User: The target is a dienelactone hydrolase family protein from Pseudonocardiaceae.

Target sequence: MAEIMVFHSVYGLRPAVRAAADRLSAAGHTVRVPDLFEGNTFDRIADGLAYRDELGSDVLTERAQRACAELPRAAVFLGFSLGASLGVRLAKRCAFSALVLLHDGTCVPEAARLPAQIHVAEPDEFVEEPDLVAWSGYGAQVFRYPGCSHLYTDDATAEHREADTAAARETWSRITAFLAERDRVAQGA

Starting minibinder: MKLTEEEREERFEEYRENKKEFRKESEALMEKYGVSNDEEVIDSFVKEYQELKREYEEELGNDLFL

Here is the predicted structure of the unmutated complex.
């Protein structure tokens, strides 16, 4: 049983992210999923990127830090796309015990020594290969899913592809196993 | 949002072009260091890579990366 902090994608807090949080809650975790976009959601990545640009990185970072300040104890971080990289950049300021990064994840030294599982489409124009190589070099699990859209865990985006469903299913299976291992380690500590 | 759909698509295409330029340098940097499990080598690579990202963000704005 873990505390989990979830940051949504650049598409906003979409139904797929809420469904993921519900799945984690049903598994017995305490899940926080702040709405960093104040109810705004998008179907197209260009629209989400434009909103992020209007909002500004300082505002987004401040909202994320406020959410982290509410954590009662160390949490497993789970992030989608924009949310994944935001959480990694905040890792030295937030009490994260492990990282699950979906669809993106910049690699910084402060976060790189946490247990981490990264899941990305391959190819993905928003994901930088040097970040994945760095994660893998630090010993993180990096999983790549051929032929999928960037946000393949969401079946209602404009970019959704047929291959996404199988990749999403495998992604969640691997996340479940990762979280179970974190629970075993925490109980044995 | 104040931008039209067309204006948002134009900004997205500019984002894609800037990413291509960044990738030429960032992937060359990755090849310079090679694949390694040596933490000191990885730390050095990541430092240089993060510096390159900062240079591009400073030149092109904070929005080049998710």
């Amino acid at each position: 049983m873990a505390e989990i902090m979830v940051f949504h994608s650049v598409y906003g807090l979409r139904p797929a992210v809420r469904a993921a949080a519900d799945r984690l809650s049903a598994a017995g975790h305490t899940v926080r999923v702040p709405d960093l976009f104040e109810g705004n959601t998008f179907d197209r990545i260009a629209d989400g990127l434009a909103y992020r640009d209007e909002l500004g990185s300082d505002v987004l970072t401040e909202r994320a830090q406020r959410a982290c300040a509410e954590l009662p104890r160390a949490a497993v971080f789970l992030g989608f796309s924009l949310g994944a990289s935001l959480g990694v950049r905040l890792a030295k300021r937030c009490a994260f015990s492990a990282l699950v990064l979906l669809h993106d994840g910049t690699c910084v030294p402060e976060a790189a020594r946490l247990p981490a599982q990264i899941h990305v489409a391959e190819p993905d124009e928003f994901v930088e290969e040097p970040d994945l190589v760095a994660w893998s070099g630090y010993g993180a699990q990096v999983f790549r899913y051929p032929g999928c859209s960037h946000l393949y865990t969401d079946d209602a985006t404009a970019e959704h592809r047929e291959a996404d469903t199988a990749a999403a299913r495998e992604t969640w299976s691997r996340i479940t196993a990762f979280l179970a291992e974190r629970d075993r380690v925490a109980q044995g500590a | 949002m104040k931008l039209t759909e067309e204006e948002r698509e134009e900004r997205f295409e500019e984002y894609r072009e800037n990413k291509k330029e960044f990738r030429k340098e960032s992937e060359a940097l990755m090849e310079k260091y090679g694949v390694s499990n040596d933490e000191e080598v990885i730390d050095s690579f990541v430092k240089e890579y993060q510096e390159l990202k900062r240079e591009y963000e400073e030149e092109l704005g904070n929005d080049l990366f998710l």

Expert: Every structure and binding effect here is a computed estimate, not a measurement.

User: The first trial is p.Ile42Ser + p.Asp63Trp + p.Leu66Arg. These binder residues touch target Gly137/Tyr138, Arg52, and Arg89/Asp104/Phe126, respectively. Is the complex more or less stable?

Expert: About equally stable, by prediction, so the starting design remains the incumbent. Ser42 and Trp63 find no lasting partner, and Arg66 only grazes target Arg89. New contacts elsewhere may compensate.

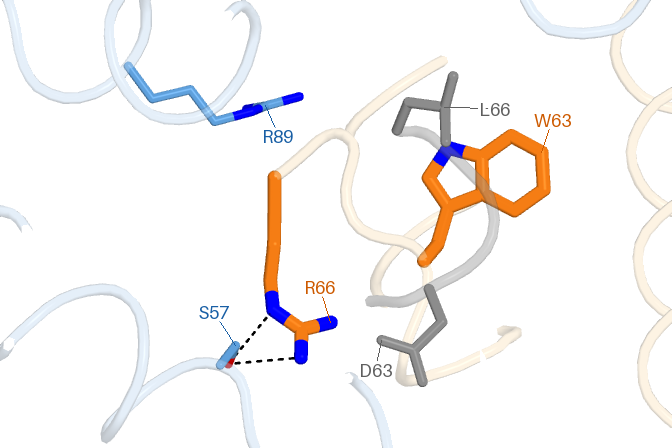
p.Leu66Arg + p.Asp63Trp near target Ser57 and Arg89, with the old binder overlaid on the new pose: old side chains gray, new orange, target residues blue. In every panel, a dashed line is a polar contact in that particular model; only those that persist from model to model count as bonds in the text.

User: Binder Arg23 engages target Glu125, Val127 and Glu128, while Gln50 hydrogen-bonds to target Cys107's backbone. Does p.Arg23Ser + p.Gln50Phe cost any binding?

Expert: No, predicted binding holds, and the incumbent stays. Ser23 hydrogen-bonds to target Glu128, and Phe50 rests against Val108 and Pro109, perhaps replacing polar contacts with hydrophobic ones.

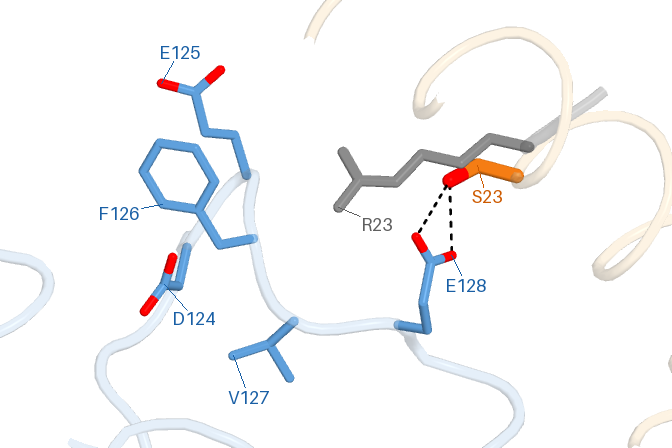
p.Arg23Ser beside target Asp124 through Glu128.

User: Binder Arg16, Lys19 and Lys53 form salt bridges with target Glu125, Glu128 and Asp131, respectively. True or false: p.Arg16Gln + p.Lys19Asn + p.Lys53Arg weakens binding.

Expert: False; predicted binding barely shifts, and nothing is kept. Gln16 and Asn19 hydrogen-bond to target Glu125, while Arg53 approaches the like-charged Arg89. Those salt bridges seem dispensable here.

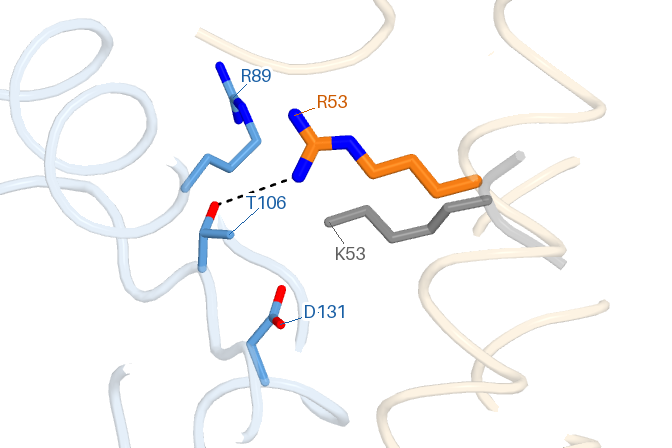
p.Lys53Arg with target Arg89, Thr106 and Asp131.

User: Binder Arg8 touches target Asp47 and Ala50, Ile42 touches Gly137 and Tyr138, and Asp43 bonds to Arg113 and Tyr138. True or false: p.Arg8Gln + p.Ile42Leu + p.Asp43Glu changes binding very little.

Expert: True, as modelled, so the incumbent stands. Gln8 hydrogen-bonds to target Arg44, and Glu43 merely brushes Tyr138. Leu42 preserves isoleucine's contacts, probably through similar size and hydrophobicity.

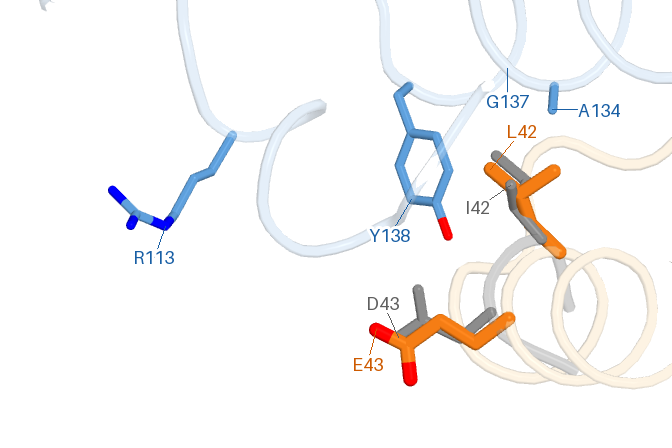
p.Ile42Leu + p.Asp43Glu with target Arg113, Ala134, Gly137 and Tyr138.

User: Binder Glu9 grazes target Arg44 and Ala46, Phe12 covers Ile45, Ala46, Leu49 and Phe126, and Leu66 meets Arg89, Asp104 and Phe126. Is p.Glu9Asp + p.Phe12Trp + p.Leu66Phe an improvement?

Expert: No, predicted binding is neither better nor worse, and the swaps are dropped. Asp9 pairs with target Arg44, Trp12 adds Glu125, and Phe66 reaches Val10, Leu49 and Leu82. The extra contacts bring no evident gain.

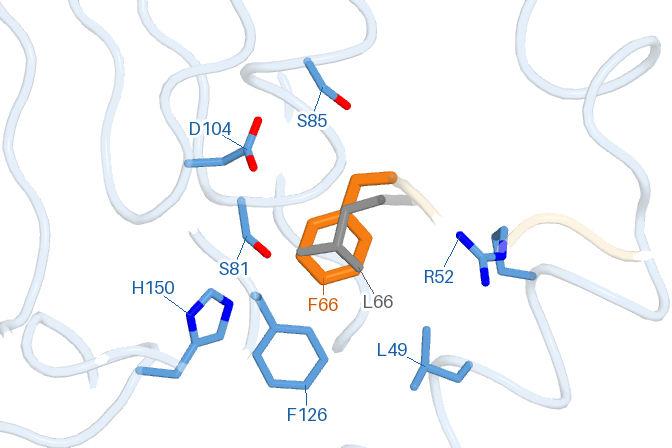
p.Leu66Phe among target Leu49, Arg52, Ser85, Asp104 and Phe126.

User: Binder Arg8 pairs with target Asp47, Glu27 skims Glu129 and Pro130, and Asp63 meets Arg52. How does p.Arg8Thr + p.Glu27Lys + p.Asp63Phe compare with the incumbent?

Expert: It is predicted to bind comparably and is set aside. Thr8 touches target Ala46 and Asp47, Lys27 has no stable partner, and Phe63 lies along Arg52, Asp53 and Ser57, possibly offsetting the lost salt bridge.

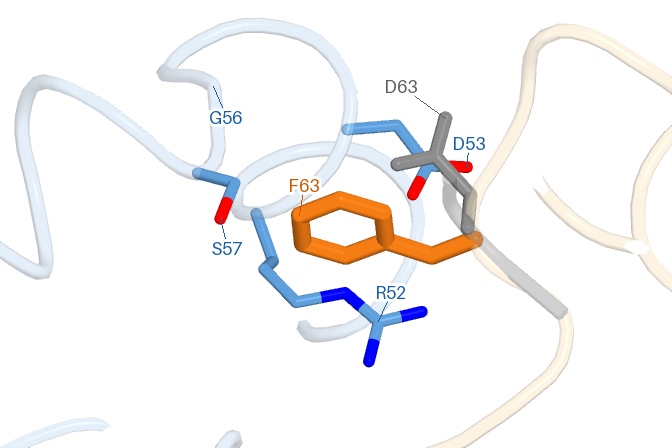
p.Asp63Phe with target Arg52, Asp53, Gly56 and Ser57.

User: Binder Glu5 grazes target Arg44, Phe12 covers the patch around Leu49, and Asp43 bonds to Arg113 and Tyr138. Does p.Glu5Ala + p.Phe12Trp + p.Asp43Asn make the complex more or less stable?

Expert: Computed stability is about equal, leaving the incumbent in place. Ala5 loses touch, Asn43 retains only target Tyr138, and Trp12 again adds Glu125. That patch apparently accommodates either aromatic ring.

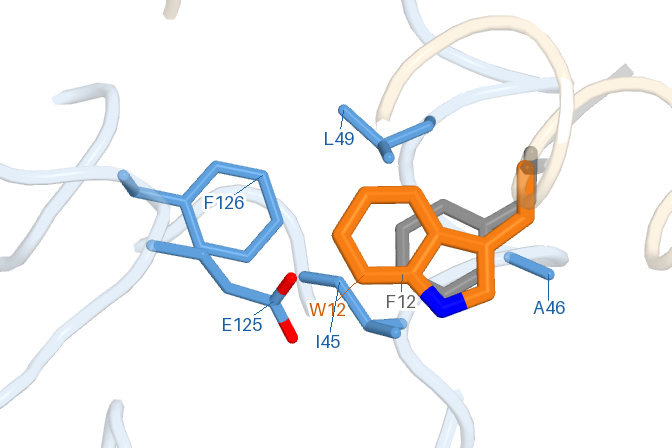
p.Phe12Trp against target Ile45, Ala46, Leu49, Glu125 and Phe126.

User: Binder Tyr15 leans on target Leu49 and Phe126, Arg16 pairs with Glu125, and Lys53 bonds to Thr106 and Asp131. Does p.Tyr15Asn + p.Arg16Asn + p.Lys53Ser cost any binding?

Expert: Yes, predicted binding is lost, so the incumbent stays. Asn16 hydrogen-bonds to target Glu125, but Asn15 and Ser53 disengage. Since swaps at 16 and 53 are tolerated earlier, losing the ring from a hydrophobic surface is a plausible cause, though not isolated.

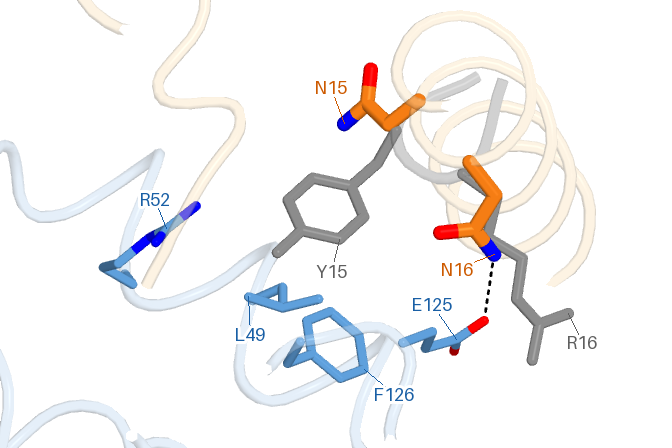
p.Tyr15Asn + p.Arg16Asn near target Leu49, Arg52, Glu125 and Phe126.

User: Binder Tyr15 touches target Leu49 and Phe126, and Glu27 skims Glu129 and Pro130. True or false: p.Tyr15Phe + p.Glu27Lys weakens binding.

Expert: False; modelled binding hardly moves, and neither swap is kept. Phe15 still meets target Phe126, while Lys27 stays unengaged. The ring seems to matter more than its hydroxyl.

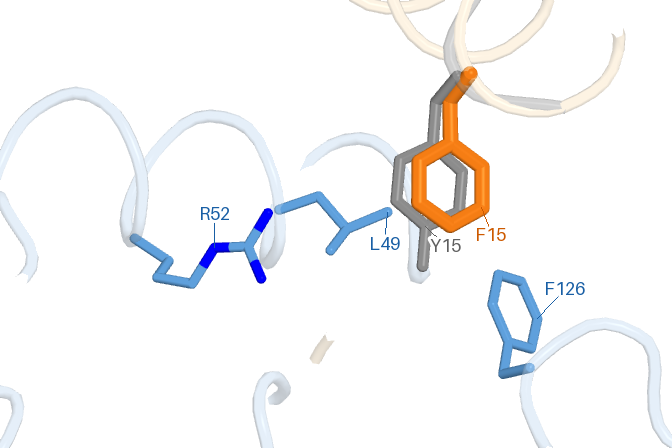
p.Tyr15Phe with target Leu49, Arg52 and Phe126.

User: Binder Met1 touches target Phe42, Asp47, Tyr51 and Glu54, Phe45 touches Pro130, and Leu66 meets Arg89, Asp104 and Phe126. True or false: p.Met1His + p.Phe45Ile + p.Leu66Ile changes binding very little.

Expert: False; predicted binding deteriorates, and the incumbent stands. His1 and Ile45 lose their hold on the target, while Ile66 gains Val10 and His150. Lost packing at 1 or 45 may be responsible.

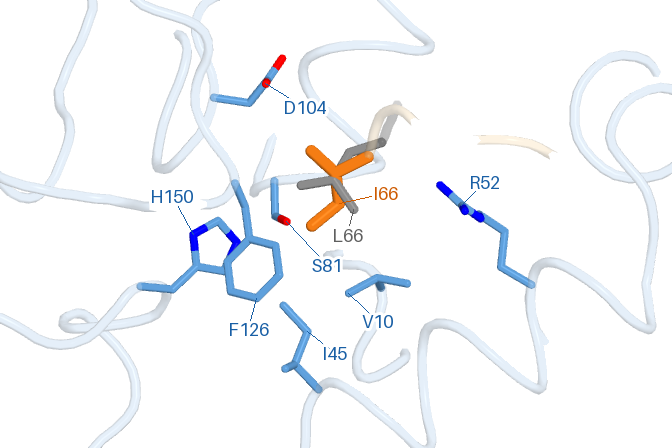
p.Leu66Ile among target Val10, Asp104, Phe126 and His150.

User: Binder Tyr15 rests on target Leu49 and Phe126, and Arg16 pairs with Glu125. Is p.Tyr15Trp + p.Arg16Asp an improvement?

Expert: No, it is predicted to be level with the incumbent, which stays. Trp15 touches target Glu125 and Phe126, again suggesting that a ring suits this spot. Asp16 makes no lasting contact, perhaps sparing it repulsion.

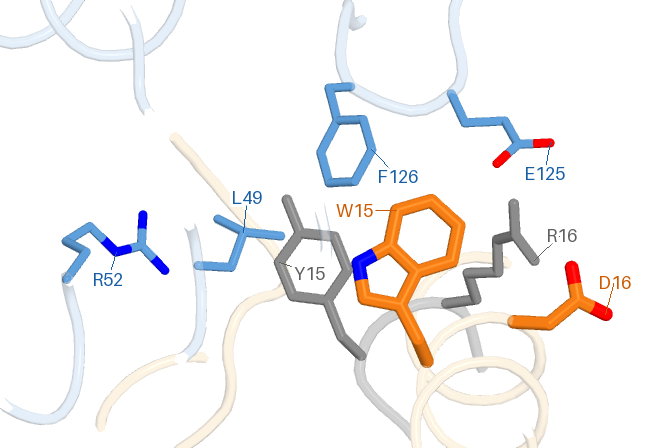
p.Tyr15Trp + p.Arg16Asp near target Leu49, Arg52, Glu125 and Phe126.

User: Binder Lys2's backbone bonds to target Glu54, which Leu3 brushes, and Glu39 meets Arg113 and Tyr138. How does p.Lys2Leu + p.Leu3Arg + p.Glu39Met compare?

Expert: Expected binding is comparable, and nothing carries forward. Leu2 keeps the backbone bond, Arg3 finds no partner, and Met39 retains target Tyr138. Salt bridges to target Arg113 disappear, so they look optional.

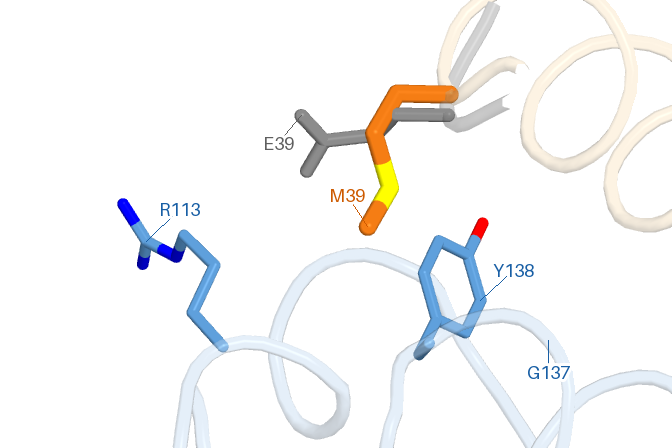
p.Glu39Met with target Arg113, Gly137 and Tyr138.

User: Binder Asp63 and Phe65 both hydrogen-bond to target Arg52 through their backbones. With p.Asp63Pro + p.Phe65Tyr, is the complex more or less stable?

Expert: More stable, by prediction, and this becomes the incumbent. Pro63 keeps its backbone bond, Tyr65 settles against target Leu82, Ser85 and Arg89, and binder Glu57 pairs with Arg89. Proline may stiffen the tail while tyrosine suits this partly polar surface, but their contributions cannot be separated.

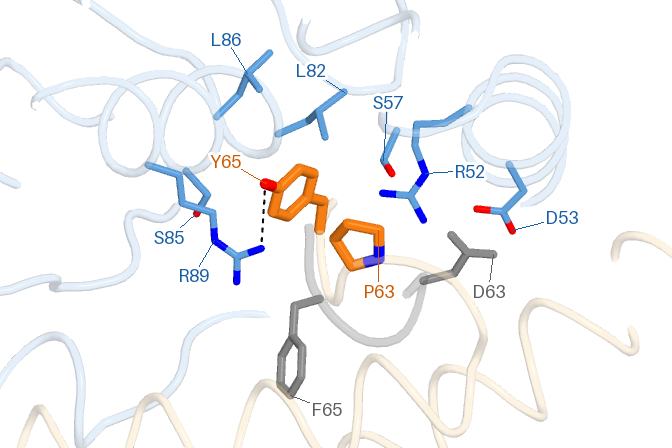
p.Phe65Tyr + p.Asp63Pro with target Arg52, Leu82, Ser85 and Arg89.

User: In this incumbent, Arg16 pairs with target Glu125, and Tyr49 touches Pro130 and hydrogen-bonds to Asp131. Does p.Arg16Glu + p.Tyr49Phe cost any binding?

Expert: Yes, the predicted loss is large, and both swaps are discarded. Glu16 sits near the like-charged target Glu125, while Phe49 still touches Pro130 and Asp131 but lacks the hydrogen bond. Either could hurt. Asp16 is tolerated earlier, so any repulsion may depend on glutamate's longer reach.

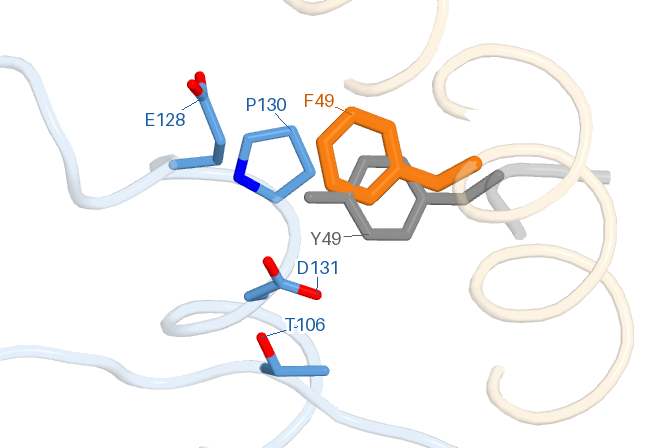
p.Tyr49Phe with target Thr106, Glu128, Pro130 and Asp131.

User: Binder Arg8 pairs with target Asp47 and touches Ala50, while Ile42 meets Gly137 and Tyr138. True or false: p.Arg8Phe + p.Ile42Val weakens binding.

Expert: True, predicted binding becomes far weaker, so the incumbent stays. Phe8 touches target Ala46 and Ala50, and Val42 adds Ala134. Binder Phe12 loses target Ile45 and Ala46, and binder Tyr15 loses Leu49. Gln8 and Thr8 are tolerated without the salt bridge, so the bulky ring may instead be dislodging the first helix.

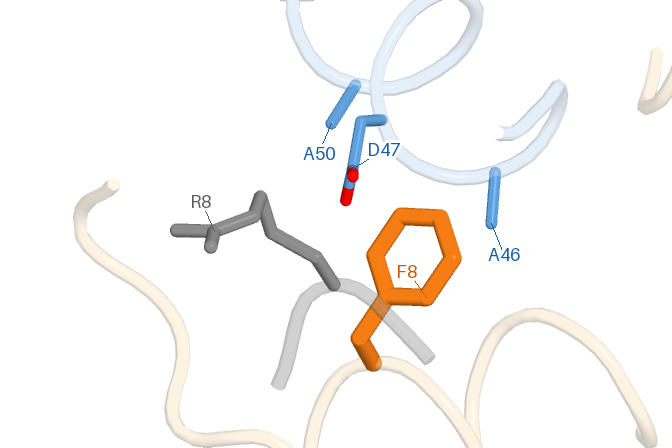
p.Arg8Phe with target Ala46, Asp47 and Ala50.

User: Binder Tyr15 touches target Leu49 and Phe126, Asn62 hydrogen-bonds to Asp53, and Leu66 now meets Ile45, Ser81, Leu82 and Phe126. True or false: p.Tyr15Phe + p.Asn62Ser + p.Leu66Ile changes binding very little.

Expert: False; predicted binding improves, making this the incumbent. Phe15 keeps tyrosine's contacts, Ser62 hydrogen-bonds to target Arg52 and Asp53, and Ile66 adds packing and a backbone bond with Val10. A better-anchored tail is plausible, but no swap earns sole credit: Phe15 appears earlier in a neutral trial and Ile66 in a losing one.

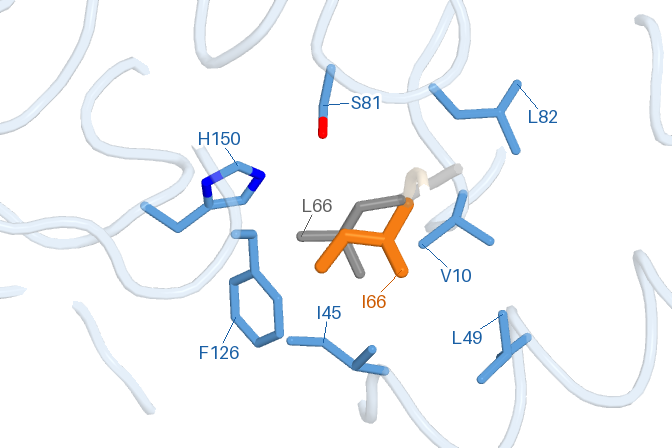
p.Leu66Ile among target Val10, Ile45, Ser81, Leu82 and Phe126.

User: Which design is best overall?

Expert: The one carrying p.Tyr15Phe + p.Asn62Ser + p.Asp63Pro + p.Phe65Tyr + p.Leu66Ile, predicted to bind far better than the start: MKLTEEEREERFEEFRENKKEFRKESEALMEKYGVSNDEEVIDSFVKEYQELKREYEEELGSPLYI

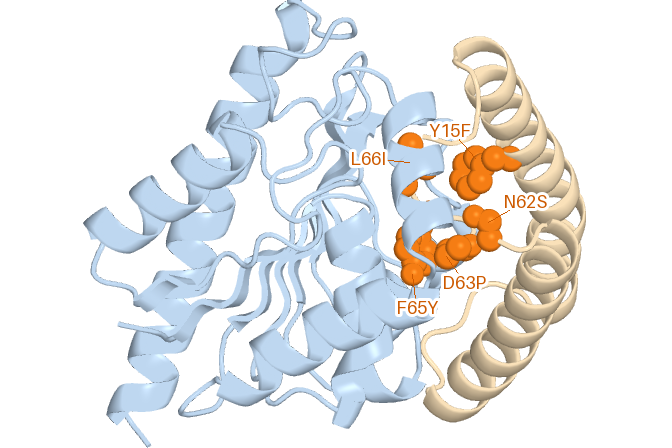
The final complex, target pale blue and binder pale orange, with changed side chains as orange spheres.

User: What does this target want from a binder?

Expert: The predictions favor aromatic rings at binder positions 12 and 15, over target Leu49 and Phe126, and retaining Phe45 and Tyr49 at target Pro130 and Asp131. Both gains involve the tail: small polar Ser62 and rigid Pro63 at target Arg52, aromatic Tyr65 against Leu82, Ser85 and Arg89, and hydrophobic Ile66 beside Val10, Ile45 and Phe126. Many salt bridges appear replaceable.

Although every loss involves combined swaps, the predictions argue against a bulky ring at binder position 8, a small polar residue at 15, glutamate at 16, a smaller side chain at 45, and removing Tyr49's hydroxyl.